The target is 4a-hydroxytetrahydrobiopterin dehydratase from Leptospira.

Target sequence: MRELPKILTDLEIQNLLQTEDDWKLETNEGISFFTFYKEFKNFNEAFVFITKLALVSEKLDHHAEIWNEYNKVRLKLFTHETNSLTTKDKDWITQVMV

Starting binder sequence: MKLYDMDEEPDAFRIVISTRGDKRILLLIPIKDGKEIFELEFEMIAKGNEVVFKSKDKSAFEILRELYEKYPEEAKDYTLIIEAILKSQ

This is the structural model for those sequences.
């Protein structure tokens, strides 16, 4: 069965980003994706956050690109199946940022 | 230190966590005078409600244990993650 997640409208993207200060919309080579950057107080806080990301990703079967060095975390997220931003991306961000 | 012998003693450690394909890879890197001596590589795996670590190179855990025991002050900012890795051994 072929079932693709719903693509987010521009309004849905804007509403999400209004409440998520560390998340931004970027476009590269015609593909839009959500990006995240944060400097945590120390490494342990960054690592706890990354642990949460790993667990949410497994629960939702949806995964971001992750880069971390010490207290710095960068994420890149989009839906590869559609090469776009979908409800999977919104749900992931919502659960990670709770 | 390479996997056999280490002529240089680390004065710092760097940890980098990044994705490689659909895997989360952790590199633990002893540093001397700002230069990387070698890399230990682990895969960070989410399983149920916990995270565990694996390595294709069994000696990586033993080397990490020796580094942690010998250089605790240099590793002090990373005790949580190092202990989590060694627990997965």
């Amino acid at each position: 069965m072929r079932e693709l997640p719903k693509i987010l409208t521009d309004l849905e993207i804007q509403n999400l980003l209004q409440t998520e200060d560390d998340w931004k919309l970027e476009t590269n080579e015609g593909i839009s994706f959500f990006t995240f950057y944060k400097e945590f107080k120390n490494f342990n806080e960054a690592f706890v956050f990354i642990t949460k990301l790993a667990l949410v990703s497994e629960k939702l079967d949806h995964h971001a690109e992750i880069w971390n060095e010490y207290n710095k975390v960068r994420l890149k997220l989009f839906t590869h199946e559609t090469n776009s931003l979908t409800t999977k991306d919104k749900d992931w961000i919502t659960q990670v940022m709770v | 230190m390479k996997l056999y012998d280490m002529d240089e003693e680390p004065d710092a450690f760097r940890i980098v966590i990044s994705t490689r394909g659909d895997k989360r890879i952790l590199l633990l890197i002893p540093i001397k005078d700002g230069k990387e001596i070698f890399e230990l590589e682990f895969e960070m795996i989410a399983k149920g409600n916990e995270v565990v670590f694996k390595s294709k190179d069994k000696s990586a855990f033993e080397i990490l244990r020796e580094l942690y025991e010998k250089y605790p002050e240099e590793a002090k900012d990373y005790t949580l993650i190092i202990e989590a890795i060694l627990k997965s051994q």

Every structure here, and every gain, loss or tie in binding, is computed rather than measured.

Problem: Give a verdict on mutating the binder's aspartate 77 to glycine: is predicted binding tighter, looser or the same?

Solution: Much looser, as modelled. Asp77 sits in a loop, where it rests against the target's Tyr70 and hydrogen-bonds to it. Glycine yields no reliable complex, perhaps because it removes that packing and makes the loop more flexible. The starting sequence remains the working design.

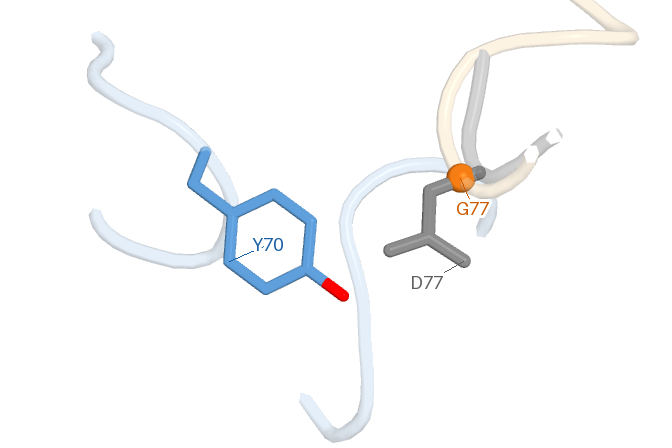
Aspartate 77 to glycine, with the old side chain in gray, the new residue in orange and the target's Tyr70 in blue. Each close-up shows one of several predicted models, with close polar atoms joined by dashes; the text counts only contacts that most of the models share.

Problem: What happens to binding if we change the binder's isoleucine 17 to valine?

Solution: It is predicted to weaken. Ile17, on the first strand, touches the target's Ile50 and Asn68 and forms a backbone hydrogen bond with Asn68. Valine keeps these contacts but is one carbon smaller, so it probably fills the space less well.

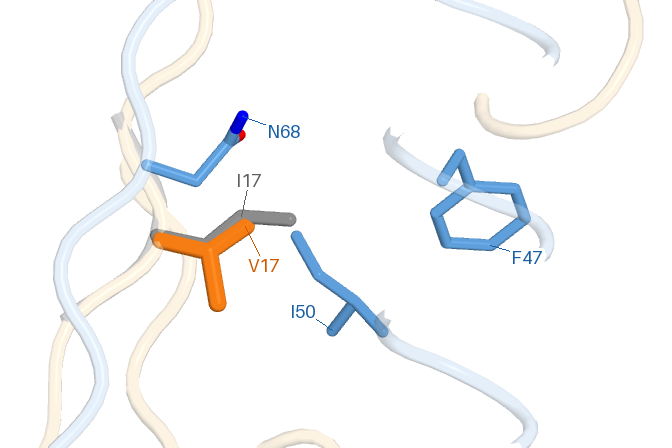
Isoleucine 17 to valine, beside the target's Phe47, Ile50 and Asn68.

Problem: Compare the glutamate 50 to valine candidate with the working design: which is predicted to bind more tightly?

Solution: The working design, by far. The binder's Glu50, on the fourth strand, only grazes the target's Leu55, yet the valine candidate cannot be placed on the target with confidence. So faint a contact does not explain the loss.

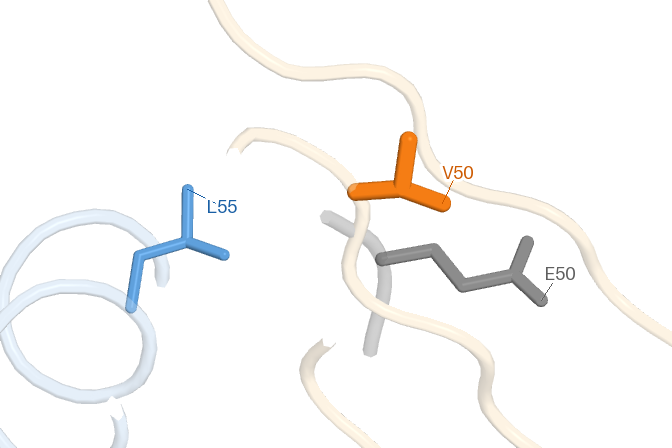
Glutamate 50 to valine, near the target's Leu55.

Problem: How does mutating the binder's threonine 19 to arginine change affinity?

Solution: It is expected to lower it sharply. Thr19, on the first strand, lies against the target's Glu65 and Ile66 and hydrogen-bonds to the Ile66 backbone. Arginine leaves the binding arrangement uncertain; its long, charged side chain may not suit such closely paired strands.

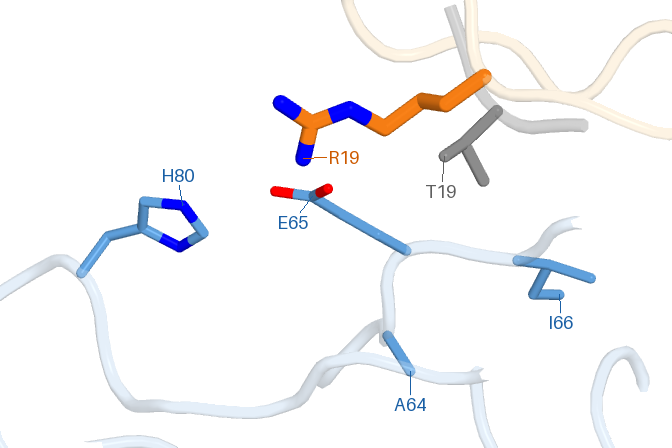
Threonine 19 to arginine, overlaid on the working design's pose beside the target's Ala64, Glu65 and Ile66.

Problem: Is the arginine 24 to alanine candidate a poorer binder than the working design?

Solution: Yes, a far poorer one in the prediction. From the binder's second strand, Arg24 reaches the target's Ala54 and Ile66. No convincing complex emerges with alanine, which is probably too short to cover these nonpolar residues.

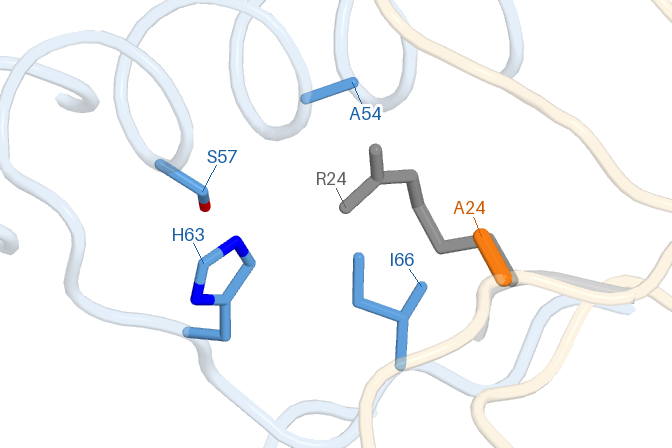
Arginine 24 to alanine, with the target's Ala54, Ser57, His63 and Ile66.

Problem: Would changing isoleucine 81 to tryptophan hurt the binder's grip?

Solution: Yes, the modelled grip weakens greatly. Ile81, on the binder's third helix, nestles against the target's Phe43 and Phe47. The tryptophan candidate finds no dependable fit, which suggests that its double ring is too bulky here.

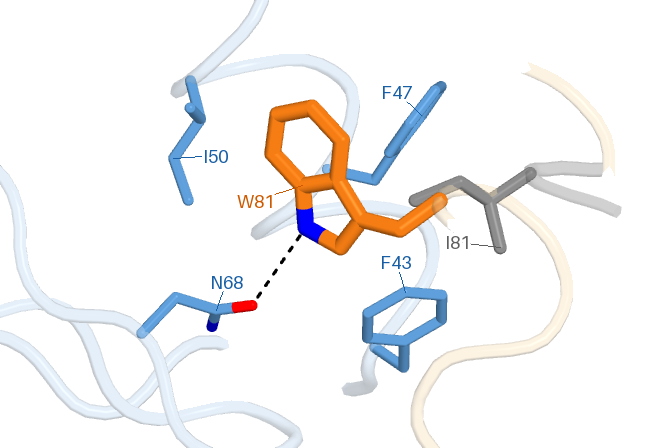
Isoleucine 81 to tryptophan, facing the target's Phe43 and Phe47.

Problem: Give a verdict on the binder mutation asparagine 49 to leucine: tighter, looser or the same?

Solution: Predicted binding is much looser. Asn49 lies in a loop and just brushes the target's Leu55, and with leucine the binder's placement becomes unreliable. The contacts offer no clear cause, though asparagine can support turn shapes that leucine adopts poorly.

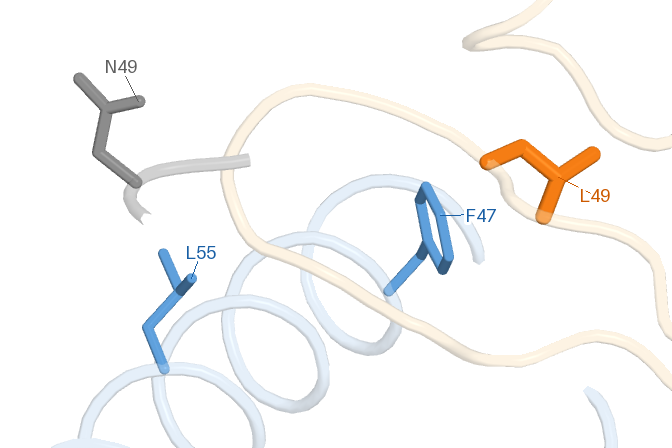
Asparagine 49 to leucine, overlaid on the working design's pose near the target's Phe47 and Leu55.

Problem: What happens if we go with serine 18 to phenylalanine in the binder?

Solution: Computed binding improves. Both residues contact the target's Trp67 from the first strand, but an aromatic ring probably covers tryptophan's broad face better than a small hydroxyl does. Phe18 joins the working design.

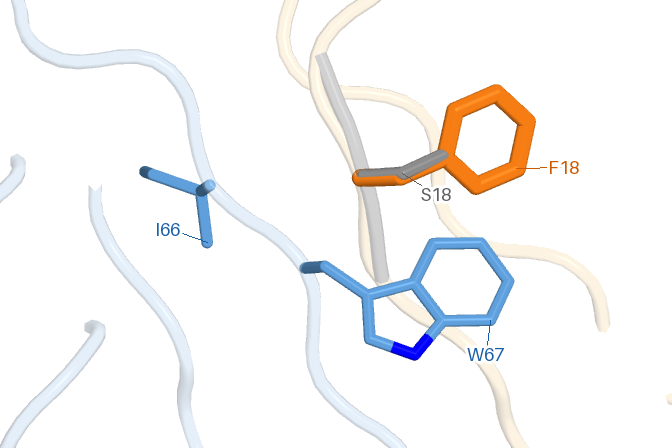
Serine 18 to phenylalanine, beside the target's Ile66 and Trp67.

Problem: Which is expected to bind more tightly, the isoleucine 17 to alanine candidate or the working design?

Solution: The working design, by a wide margin. The binder's Ile17 meets the target's Ile50 and Asn68, whereas alanine gives no trustworthy complex. Together with valine, this suggests that the penalty grows as the nonpolar side chain shrinks.

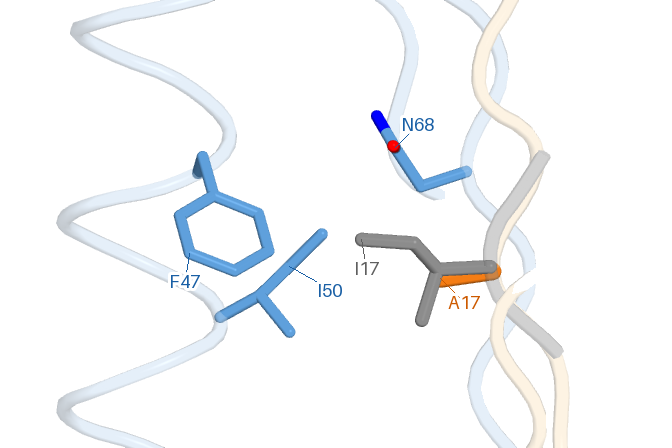
Isoleucine 17 to alanine, with the target's Phe47, Ile50 and Asn68.

Problem: How does changing the binder's tyrosine 78 to arginine affect affinity?

Solution: Predicted affinity falls steeply. Tyr78, a loop residue, sits against the target's Phe43 and Tyr70. Arginine leaves the pose in doubt, plausibly because a flexible, charged chain cannot replace a ring in this aromatic cluster.

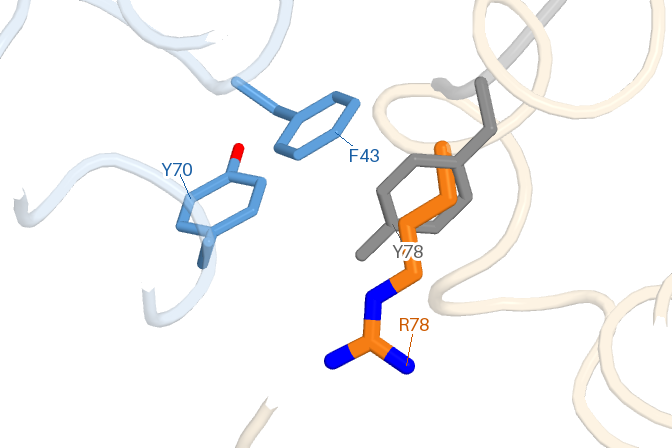
Tyrosine 78 to arginine, beside the target's Phe43 and Tyr70.

Problem: Is the arginine 24 to methionine candidate a poorer binder than the working design?

Solution: No, it is predicted to be better. In the working design, Arg24 contacts the target's Ala54 and Ile66 and also forms a salt bridge with its Glu58. Methionine gives up the bridge but keeps the packing, and the binder's Val51 gains contact with the target's Leu55. Given the alanine result, nonpolar reach seems to matter more than charge. Met24 is carried forward.

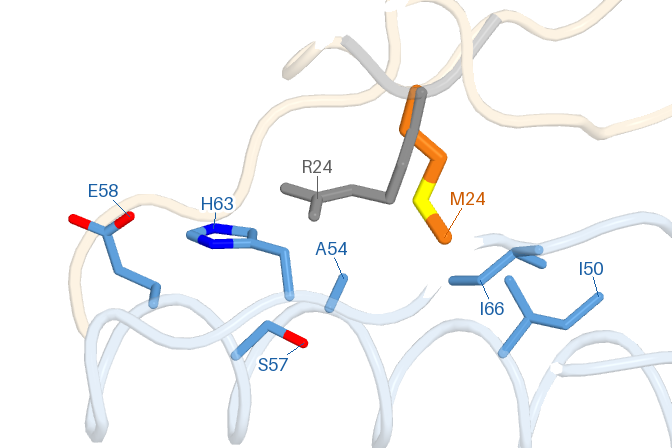
Arginine 24 to methionine, with the target's Ala54, Glu58 and Ile66.

Problem: Would mutating alanine 46 to valine hurt the binder's grip?

Solution: No, modelled binding holds about steady. On the binder's third strand, either residue meets Ala54, Leu55 and Glu58 of the target's helix. The binder's Val51 loses the target's Leu55, and its Asp77 loses the hydrogen bond to the target's Tyr70, with little net effect. Ala46 stays.

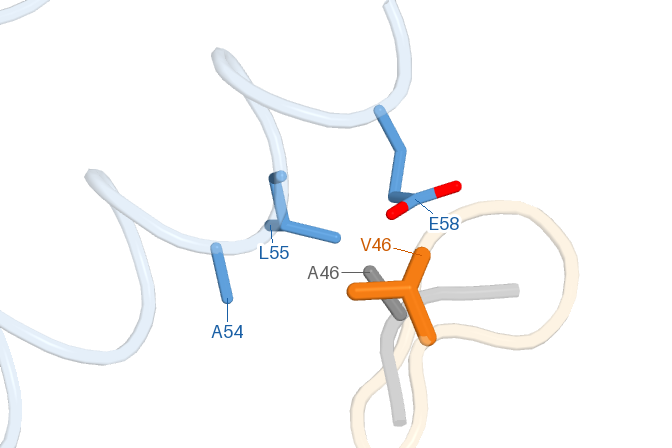
Alanine 46 to valine, facing the target's Ala54, Leu55 and Glu58.

Problem: Give a verdict on alanine 46 to phenylalanine in the binder: tighter, looser or the same?

Solution: Looser, by prediction. The ring keeps the target's Ala54 but trades Leu55 and Glu58 for Thr51. The binder's Ile17 and Met44 both lose the target's Ile50, and its Val51 loses the target's Thr51. New contacts, from binder Arg14 to target Glu69 and binder Ile17 to target Phe43 and Phe47, do not compensate. The added bulk appears to shift the interface.

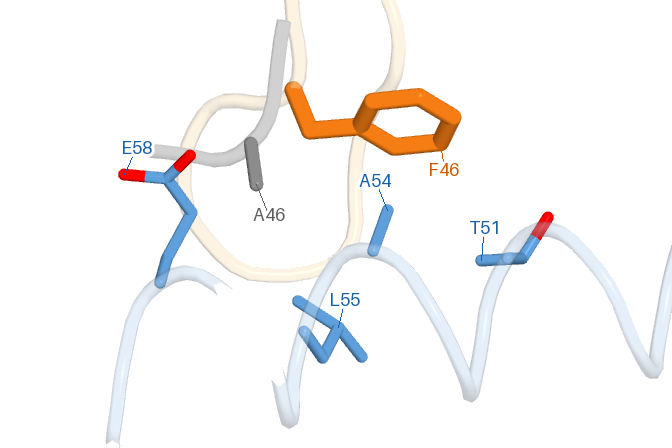
Alanine 46 to phenylalanine, with the target's Thr51, Ala54, Leu55 and Glu58.

Problem: What happens if we change the binder's methionine 44 to threonine?

Solution: Predicted binding gets much weaker. Met44 extends from the third strand to the target's Phe47 and Ile50. Threonine produces no reliable docked structure, probably because it is too short and polar for this hydrophobic patch.

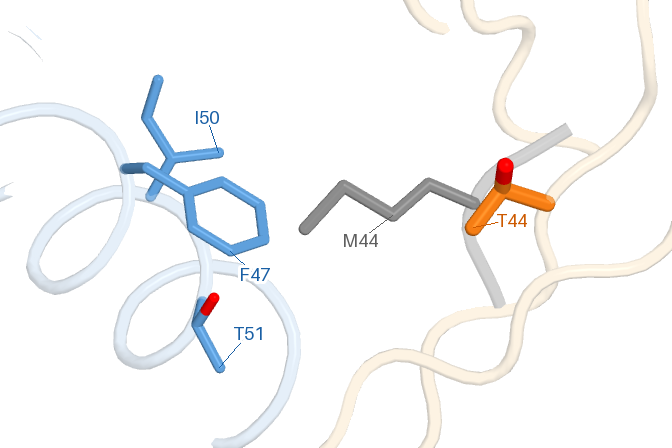
Methionine 44 to threonine, overlaid on the working design's pose by the target's Phe47, Ile50 and Thr51.

Problem: Compare the threonine 19 to aspartate candidate with the working design: which has the tighter computed binding?

Solution: The working design, by a long way. The binder's Thr19 fits against the target's Glu65 and Ile66, but aspartate gives no credible complex. It may repel Glu65 and, like arginine, it lacks the compact, branched shape and hydroxyl of threonine.

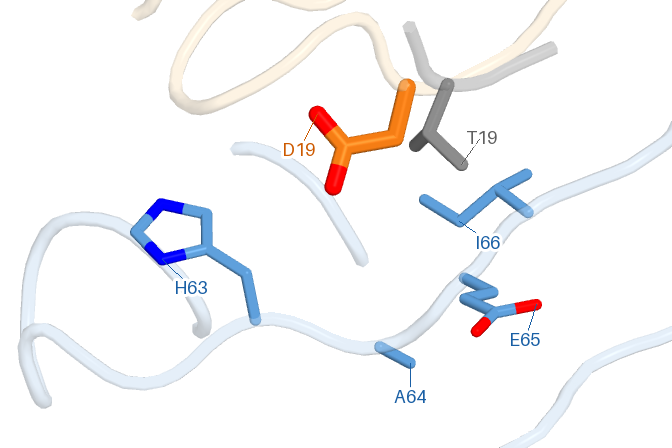
Threonine 19 to aspartate, beside the target's His63, Ala64, Glu65 and Ile66.

Problem: How does mutating the binder's glutamate 50 to aspartate change affinity?

Solution: It is expected to stay roughly unchanged. Either acid only skims the target's Leu55, and the hydrogen bond from binder Asp77 to target Tyr70 disappears at no evident cost. Since valine fares so badly, charge or polarity may matter here more than length. Glu50 is retained.

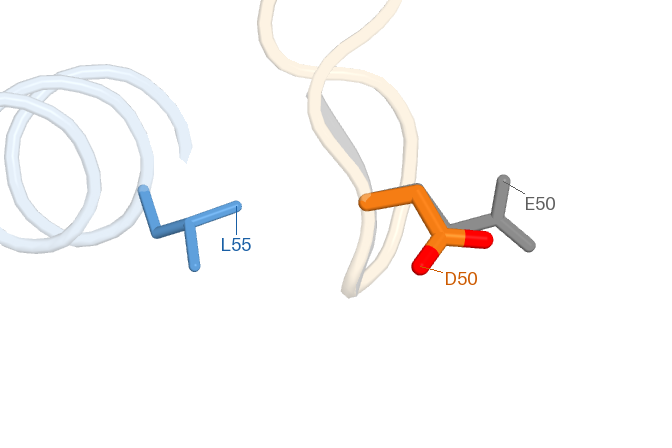
Glutamate 50 to aspartate, near the target's Leu55.

Problem: Is the alanine 46 to glycine candidate a poorer binder than the working design?

Solution: Yes, much poorer as modelled. Without alanine's methyl group, the binder scarcely reaches the target's Ala54, Leu55 and Glu58 from this position. Glycine probably leaves a gap and may also loosen the strand.

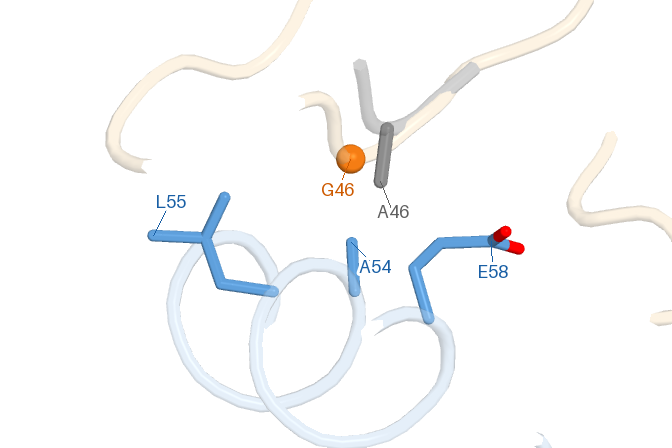
Alanine 46 to glycine, opposite the target's Ala54, Leu55 and Glu58.

Problem: Would changing alanine 46 to aspartate hurt the binder's grip?

Solution: Yes, it is predicted to weaken severely. Alanine tucks against the target's Ala54, Leu55 and Glu58, while aspartate leaves the binder with no well-defined placement. A negative charge is probably unwelcome beside two nonpolar residues and another acid.

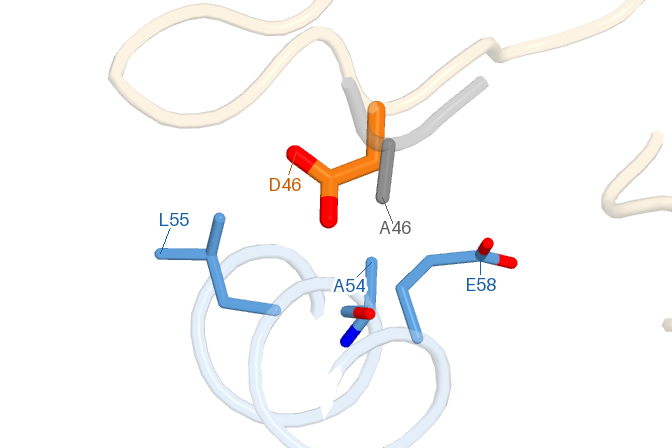
Alanine 46 to aspartate, with the target's Ala54, Leu55 and Glu58.

Problem: Give a verdict on the binder mutation isoleucine 81 to alanine: tighter, looser or the same?

Solution: Tighter, in the prediction. Alanine still touches the target's Phe43 and Phe47. The binder's Ile17 now reaches both rings and its Ala84 meets Phe47, although its Asp77 loses the hydrogen bond to the target's Tyr70. A smaller residue may let its neighbours settle closer, which also fits the tryptophan result. Ala81 is kept.

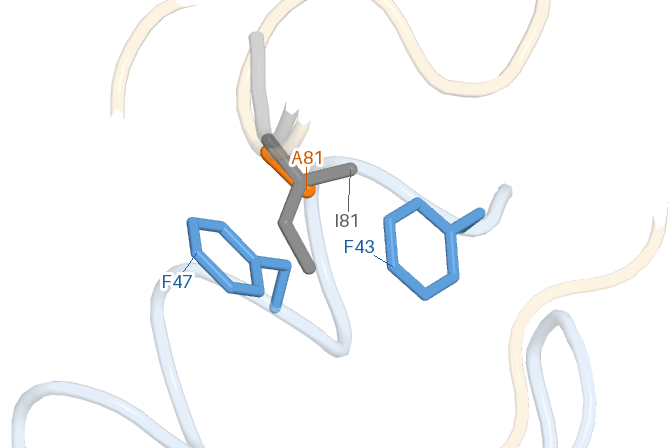
Isoleucine 81 to alanine, facing the target's Phe43 and Phe47.

The best design of the series combines serine 18 to phenylalanine, arginine 24 to methionine and isoleucine 81 to alanine, and its predicted binding is far better than that of the start.

Final binder sequence: MKLYDMDEEPDAFRIVIFTRGDKMILLLIPIKDGKEIFELEFEMIAKGNEVVFKSKDKSAFEILRELYEKYPEEAKDYTLAIEAILKSQ

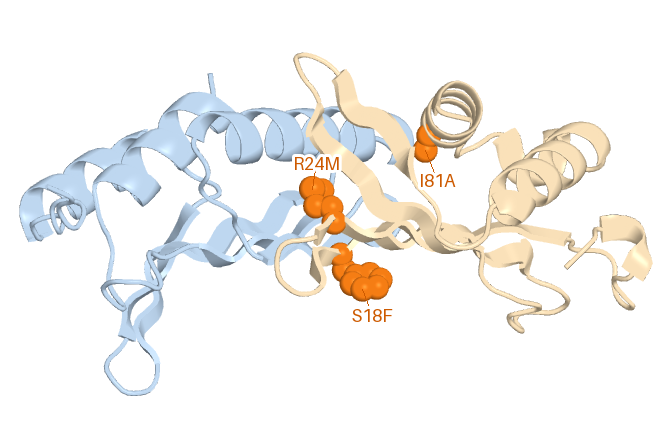
The final complex, with the target in pale blue, the binder in pale orange and the side chains of its Phe18, Met24 and Ala81 as orange spheres.

The predictions favor a binder that pairs with the target's strand and covers the neighbouring helix with nonpolar side chains of well-matched size. Along the strand, the binder's Ile17 and Thr19 make backbone hydrogen bonds to the target's Asn68 and Ile66, and both outperform the replacements tried. An aromatic ring at binder position 18 suits the target's Trp67.

Against the helix, the models prefer the long reach of methionine at binder positions 24 and 44, a small nonpolar residue such as alanine or valine at 46, and alanine at 81. The binder's Tyr78 lies against the target's Phe43 and Tyr70, while its Ile15, Phe53, Leu80 and Ala84 help cover the target's Phe43 and Phe47. The predictions also favor keeping the binder's Asn49, Asp77 and an acid at 50. They argue against shrinking binder positions 17, 24 or 44 to small residues, placing large rings at 46 or 81, adding charge at 19, 46 or 78, and using glycine at 46 or 77.